The target is an Rhs family protein from Enterobacterales.

Target sequence: MPDPLGIQGGENLYAYVKNPLSWIDPIGLKGGLNPYGYAHNPSKWVDPYGLAGGVGNKGDANLKQTGGRQVLDPDSLAGWEKAPKFYDKIRADPTDIPTIATNTGWKESHIARIKDHVFFKEHQLRDGIGRFDADPEIVNSWERLKRGDHVKSDFDLLRHEYFESRFEGIFRTDYDTAHKAAVRSGRDWNP

Starting minibinder sequence: DEDDEFDKDFLKDALKYAVEYFKEKKKKGEISEEELEDIKDNIKKELAKLGGDDEAKDLIKKLFQ

All structures and binding outcomes here are computed predictions, not measurements.

Q: Do the binder mutations F10M and N42F improve binding?

A: No, predicted binding is far worse, so the starting design remains the incumbent. M10 keeps the target's F163 and R166 but leaves I170, while F42 cannot make asparagine's hydrogen bond to the I170 backbone. The pose shifts, and either loss could contribute.

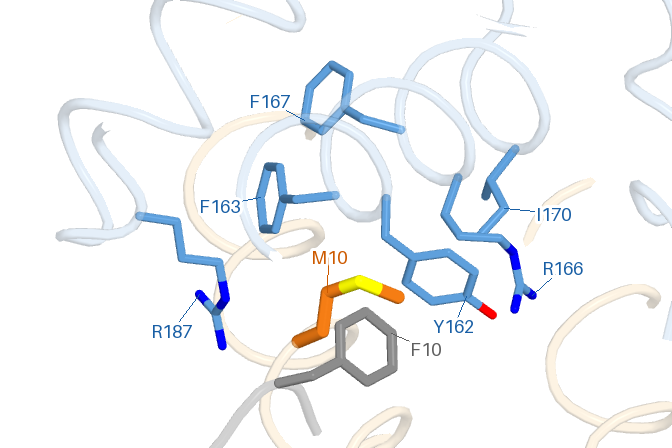
F10M near target Y162, F163, R166 and I170, with the old side chain gray, the new one orange and target residues blue. In every panel, a dashed line is a polar contact in that particular model; the discussion ignores those that don't recur across predictions.

Q: Is the candidate with D9S, E20Q and I43F worth pursuing?

A: No, it is predicted to bind worse. Neutral Q20 gives up the salt bridge to target R184. The larger F43 reaches target I170 as well as F171, but binder A14 loses F171, possibly through crowding. Position 9 stays peripheral.

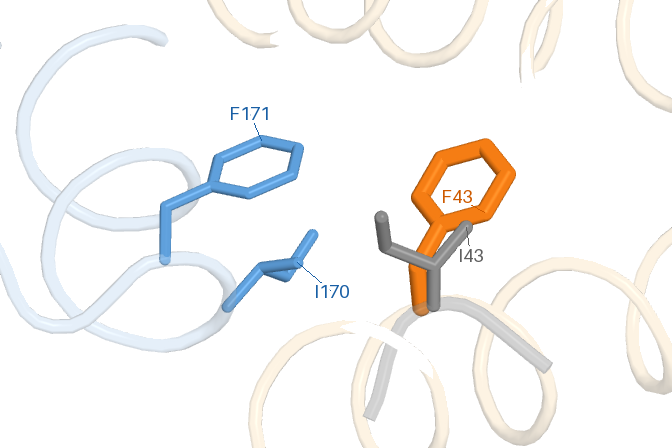
I43F beside target I170 and F171.

Q: What happens when the binder carries F6M, Y21V and K25M?

A: Predicted binding deteriorates. M6 still meets target W106, H110 and Y162, V21 still meets target T177, and position 25 has no lasting partner either way. The contacts do not explain the decline.

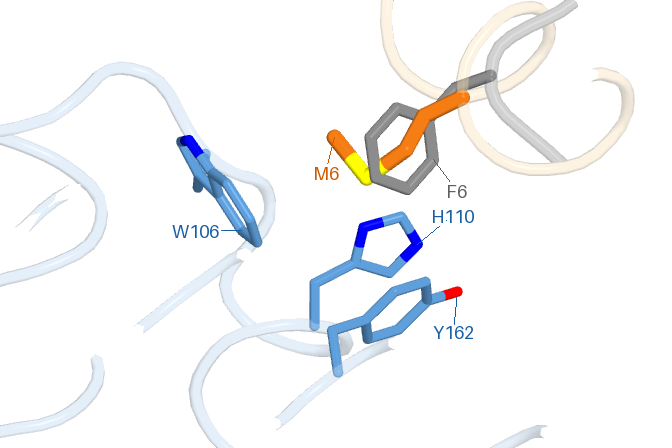
F6M with target W106, H110 and Y162.

Q: Imagine the incumbent with only A14D and I39Y changed. How would its affinity compare?

A: Expected affinity is far lower, and no reliable bound arrangement emerges. Binder A14 normally nestles among target F163, F167 and F171, where burying a charge is probably costly. Replacing I39, which lay against target F171 and R172, may also matter.

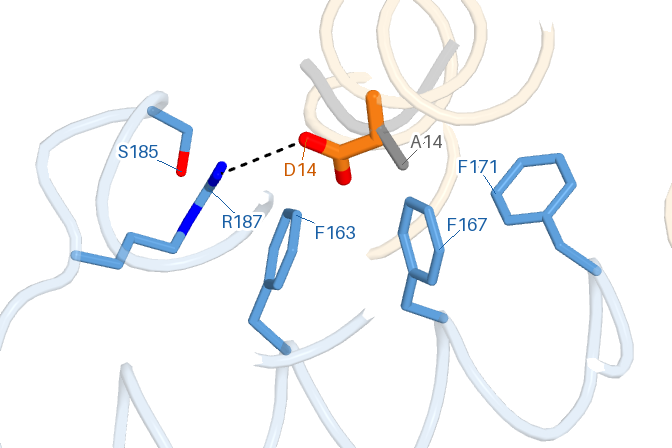
A14D with target F163, F167 and F171.

Q: Do Y17N and E46A strengthen binding?

A: No, modelled binding is far weaker. Small, polar N17 loses the tyrosine's contacts with target F167 and K180. On the binder's second helix, A46 still touches target I170 but forfeits the salt bridge to R166.

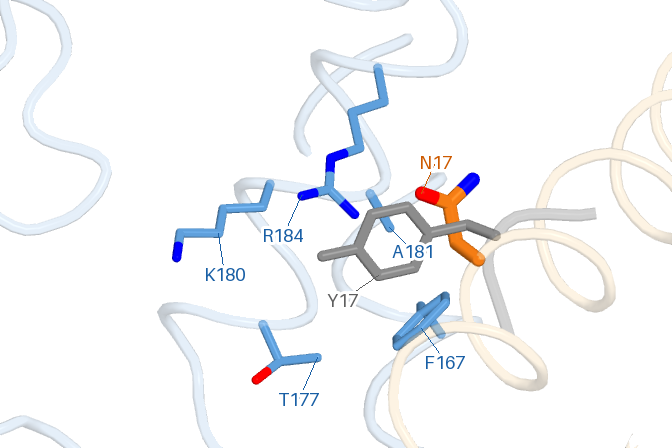
Y17N near target F167, K180, A181 and R184.

Q: Is a candidate combining F6L, A18L and K28A worth taking further?

A: No, computed binding is worse. Both leucines keep their predecessors' partners, and position 28 stays off the interface. However, binder A14, Y17 and E20 lose target F163, F167 and R184, respectively, suggesting that bulk at 18 may disturb how the first helix sits.

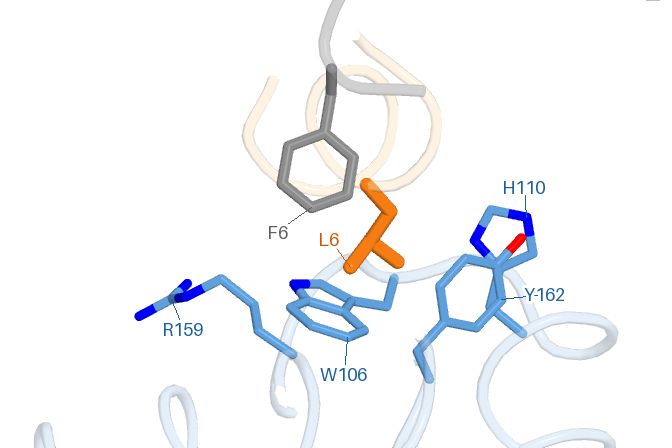
F6L with target W106, H110, R159 and Y162, the old binder overlaid on the new pose.

Q: How does binding respond to F10M, Y17I and Y21E?

A: It is predicted to stay about level, and the incumbent stands. M10 loses target I170, I17 keeps target F167 while trading K180 for S185, and E21 still meets target T177. Binder D7 gains a hydrogen bond to target H110. F10M is tolerated in this company, which casts suspicion on N42F in the first candidate.

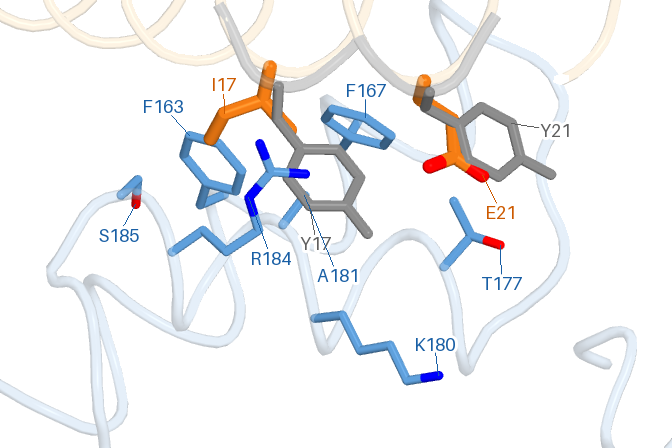
Y17I and Y21E near target F167, T177, K180 and S185.

Q: Suppose the binder takes D7Q, Y21L and I43V. Where does its affinity land?

A: Predicted affinity is higher, and this candidate becomes the incumbent. Q7 keeps the hydrogen bond to target Y162 and replaces the R166 salt bridge with a hydrogen bond. The smaller L21 and V43 retain target T177 and F171, respectively. They may fit more comfortably, but no mutation can be credited alone.

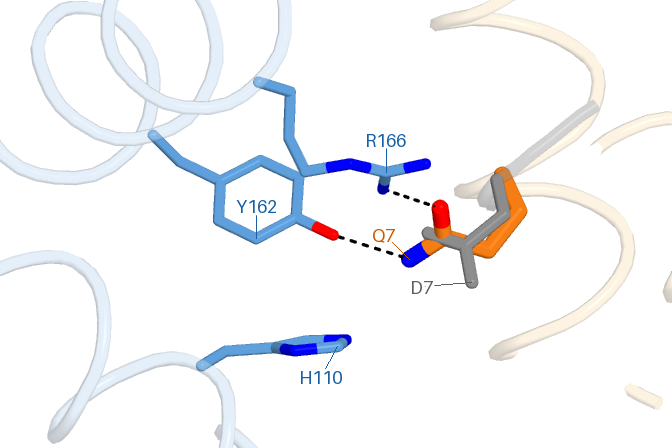
D7Q with target H110, Y162 and R166.

Q: Do F10A, A14M and L21I improve on this incumbent?

A: No, predicted binding falls. A10 only grazes the surface where phenylalanine covered target F163, R166 and I170. M14 extends to target R166 and I21 to target F167, apparently without making up for the missing ring.

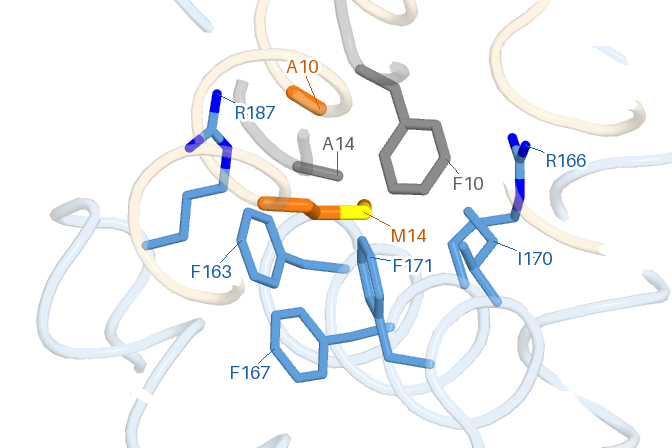
A14M and F10A among target F163, R166, F167, I170 and F171.

Q: Is the candidate with E2Q and F22L worth pursuing?

A: Not for binding, which is predicted to be roughly unchanged, so neither mutation is kept. Q2 loses a faint touch on target P2. L22 draws back from target F171 while binder A18 picks up target F167, so the ring at 22 seems dispensable.

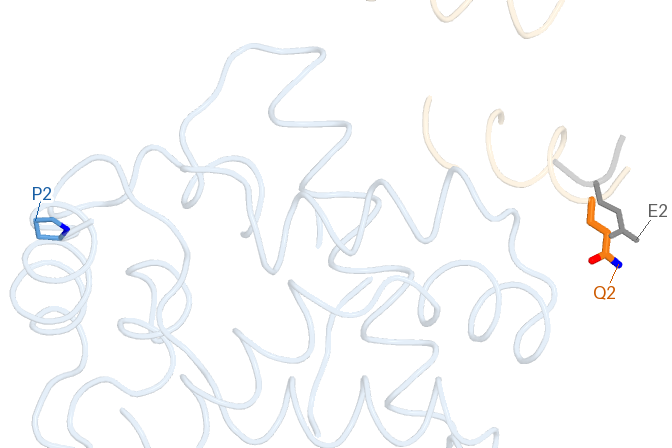
E2Q near target P2.

Q: What becomes of binding with L21I and D53N?

A: Modelled binding weakens, although I21 adds target F167 to its T177 contact and loop position 53 stays clear of the target. The contacts offer no explanation, but isoleucine, branched close to the backbone, may suit the helix less than leucine.

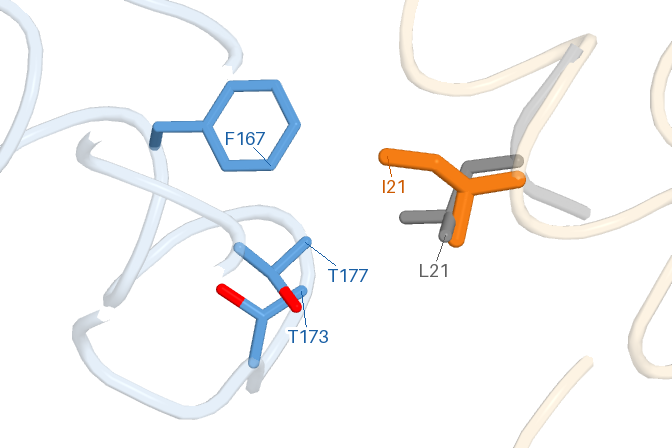
L21I with target F167, T173 and T177.

Q: Picture the incumbent with D3E and I60S. How would affinity compare?

A: Computed affinity is higher, and both mutations carry forward. The longer E3 still rests against target K107 and hydrogen-bonds to H110, though its K107 salt bridge goes. Position 60, in the third helix, stays off the interface, and binder Y17 regains target K180. The source of the gain is unclear.

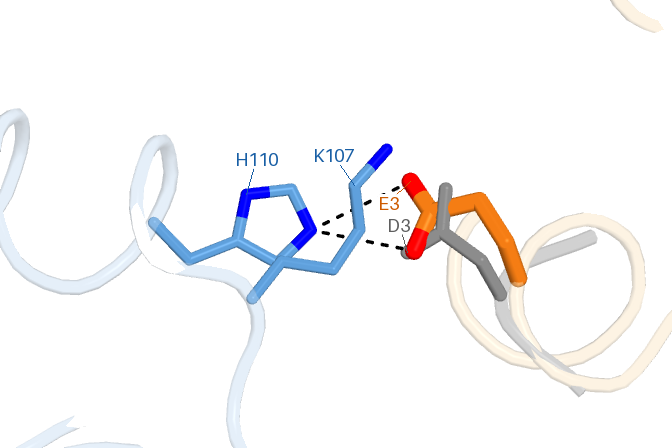
D3E beside target K107 and H110.

Q: Do E30T, D38V and G52P help the binder hold the target?

A: Yes, predicted binding goes up, making this the incumbent. V38 surrenders a salt bridge to target R172, and loop positions 30 and 52 have no stable target contact before or after. Proline might stiffen its loop, but the interface does not account for the improvement.

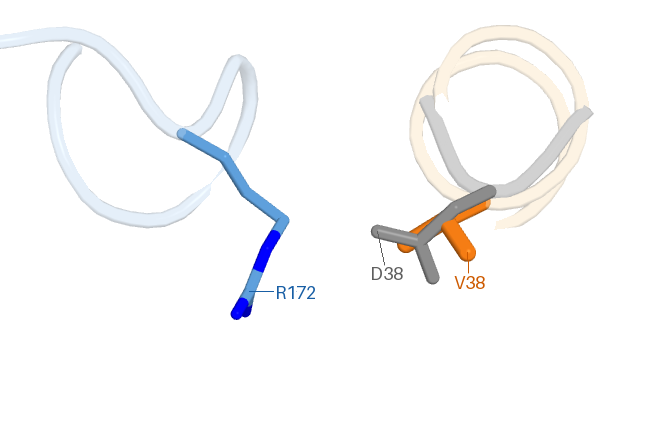
D38V near target R172.

Q: Does the candidate with D9N, L15M and E46I merit pursuit?

A: No, it is expected to bind far worse. N9 loses a light touch on target R187, M15 only brushes target F171, and the pose shifts. Like A46 earlier, I46 keeps target I170 but loses the R166 salt bridge, suggesting that this charge pair matters.

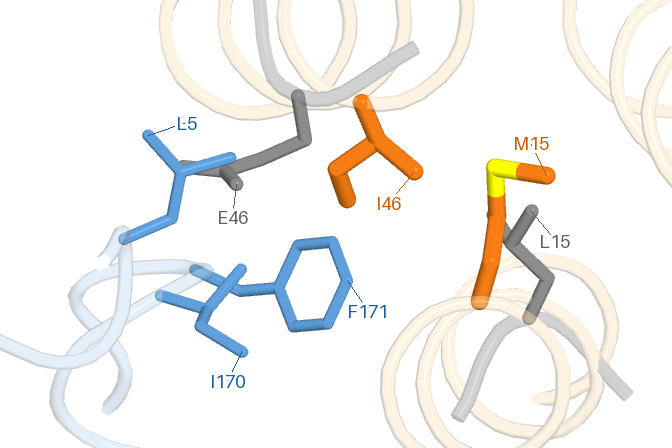
E46I and L15M with target L5, I170 and F171, the old binder overlaid on the new pose.

Q: What happens to binding with L15A, Y17I and E20D?

A: Predicted binding deteriorates sharply. A15 scarcely reaches target F171, and D20, still acidic but shorter, loses the salt bridge to target R184. I17 loses target K180 and, this time, F167. Since Y17I was tolerated before, its effect may depend on its neighbours.

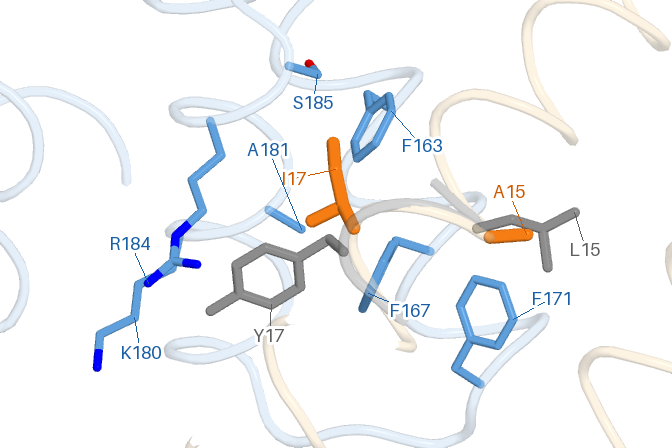
Y17I and L15A near target F167, F171, K180 and R184.

Q: Imagine adding E3Y, F22V and I39Y to the incumbent. How would affinity change?

A: Modelled affinity is lower. Y3 leaves target K107 and H110 to hydrogen-bond with R166, while binder Q7 loses its bonds to target Y162 and R166. Y39 gains a hydrogen bond to the backbone of target F171, but V22 lets go of that residue. The new bonds apparently do not repay the losses.

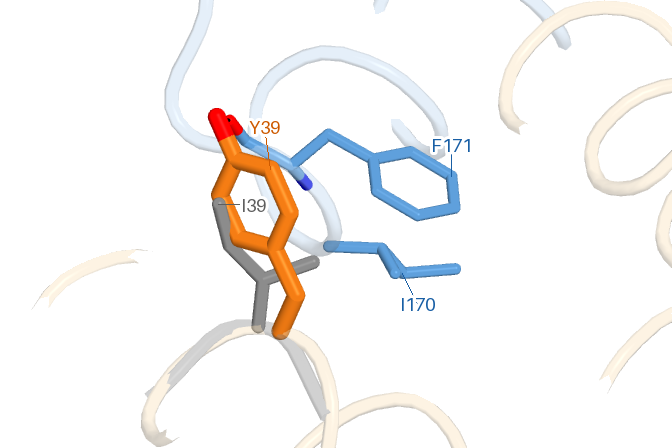
I39Y beside target I170 and F171.

Q: Do A18E, E20Y and L21N make binding tighter?

A: No, predicted binding is far worse. E18 sets a charge against target F167 and F171, probably a poor match for those nonpolar rings. Y20 loses the salt bridge to target R184, and N21 parts from target F167 and T177.

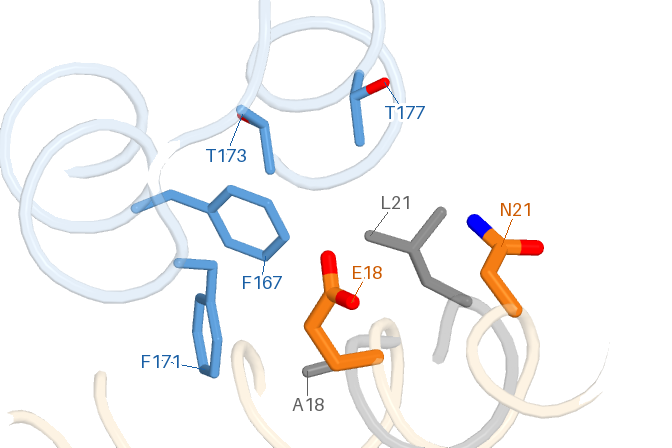
A18E and L21N near target F167, F171 and T177.

The best design carries D3E, D7Q, Y21L, E30T, D38V, I43V, G52P and I60S, and is predicted to bind far better than the start.

Final sequence: DEEDEFQKDFLKDALKYAVELFKEKKKKGTISEEELEVIKDNVKKELAKLGPDDEAKDLSKKLFQ

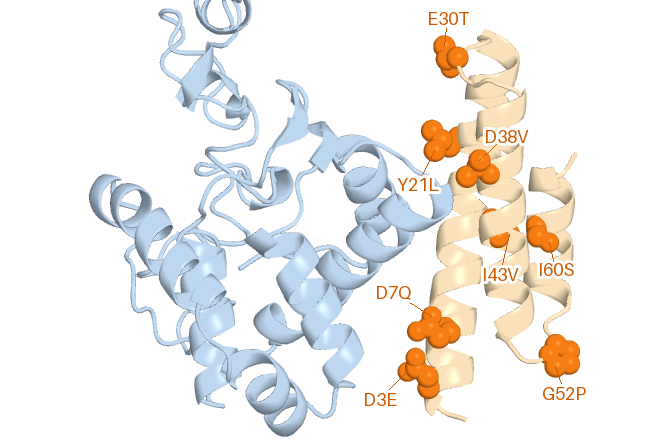
The final complex, with the target pale blue, the binder pale orange and side chains that differ from the start as orange spheres.

Because the mutations came in groups, lessons about single positions are inferences. The predictions favor a nonpolar binder face over target F163, F167, I170 and F171: large side chains at 10 and 17, alanines at 14 and 18, leucines at 15 and 21, and aliphatic residues at 39 and 43. Around it, they favor glutamates at 20 and 46 for target R184 and R166, Q7 for target Y162 and R166, and N42 for the backbone of target I170. They disfavor charges at 14 or 18, aromatic rings at 39, 42 or 43, small side chains at 10 or 17, and breaking the salt bridges of binder E20 and E46.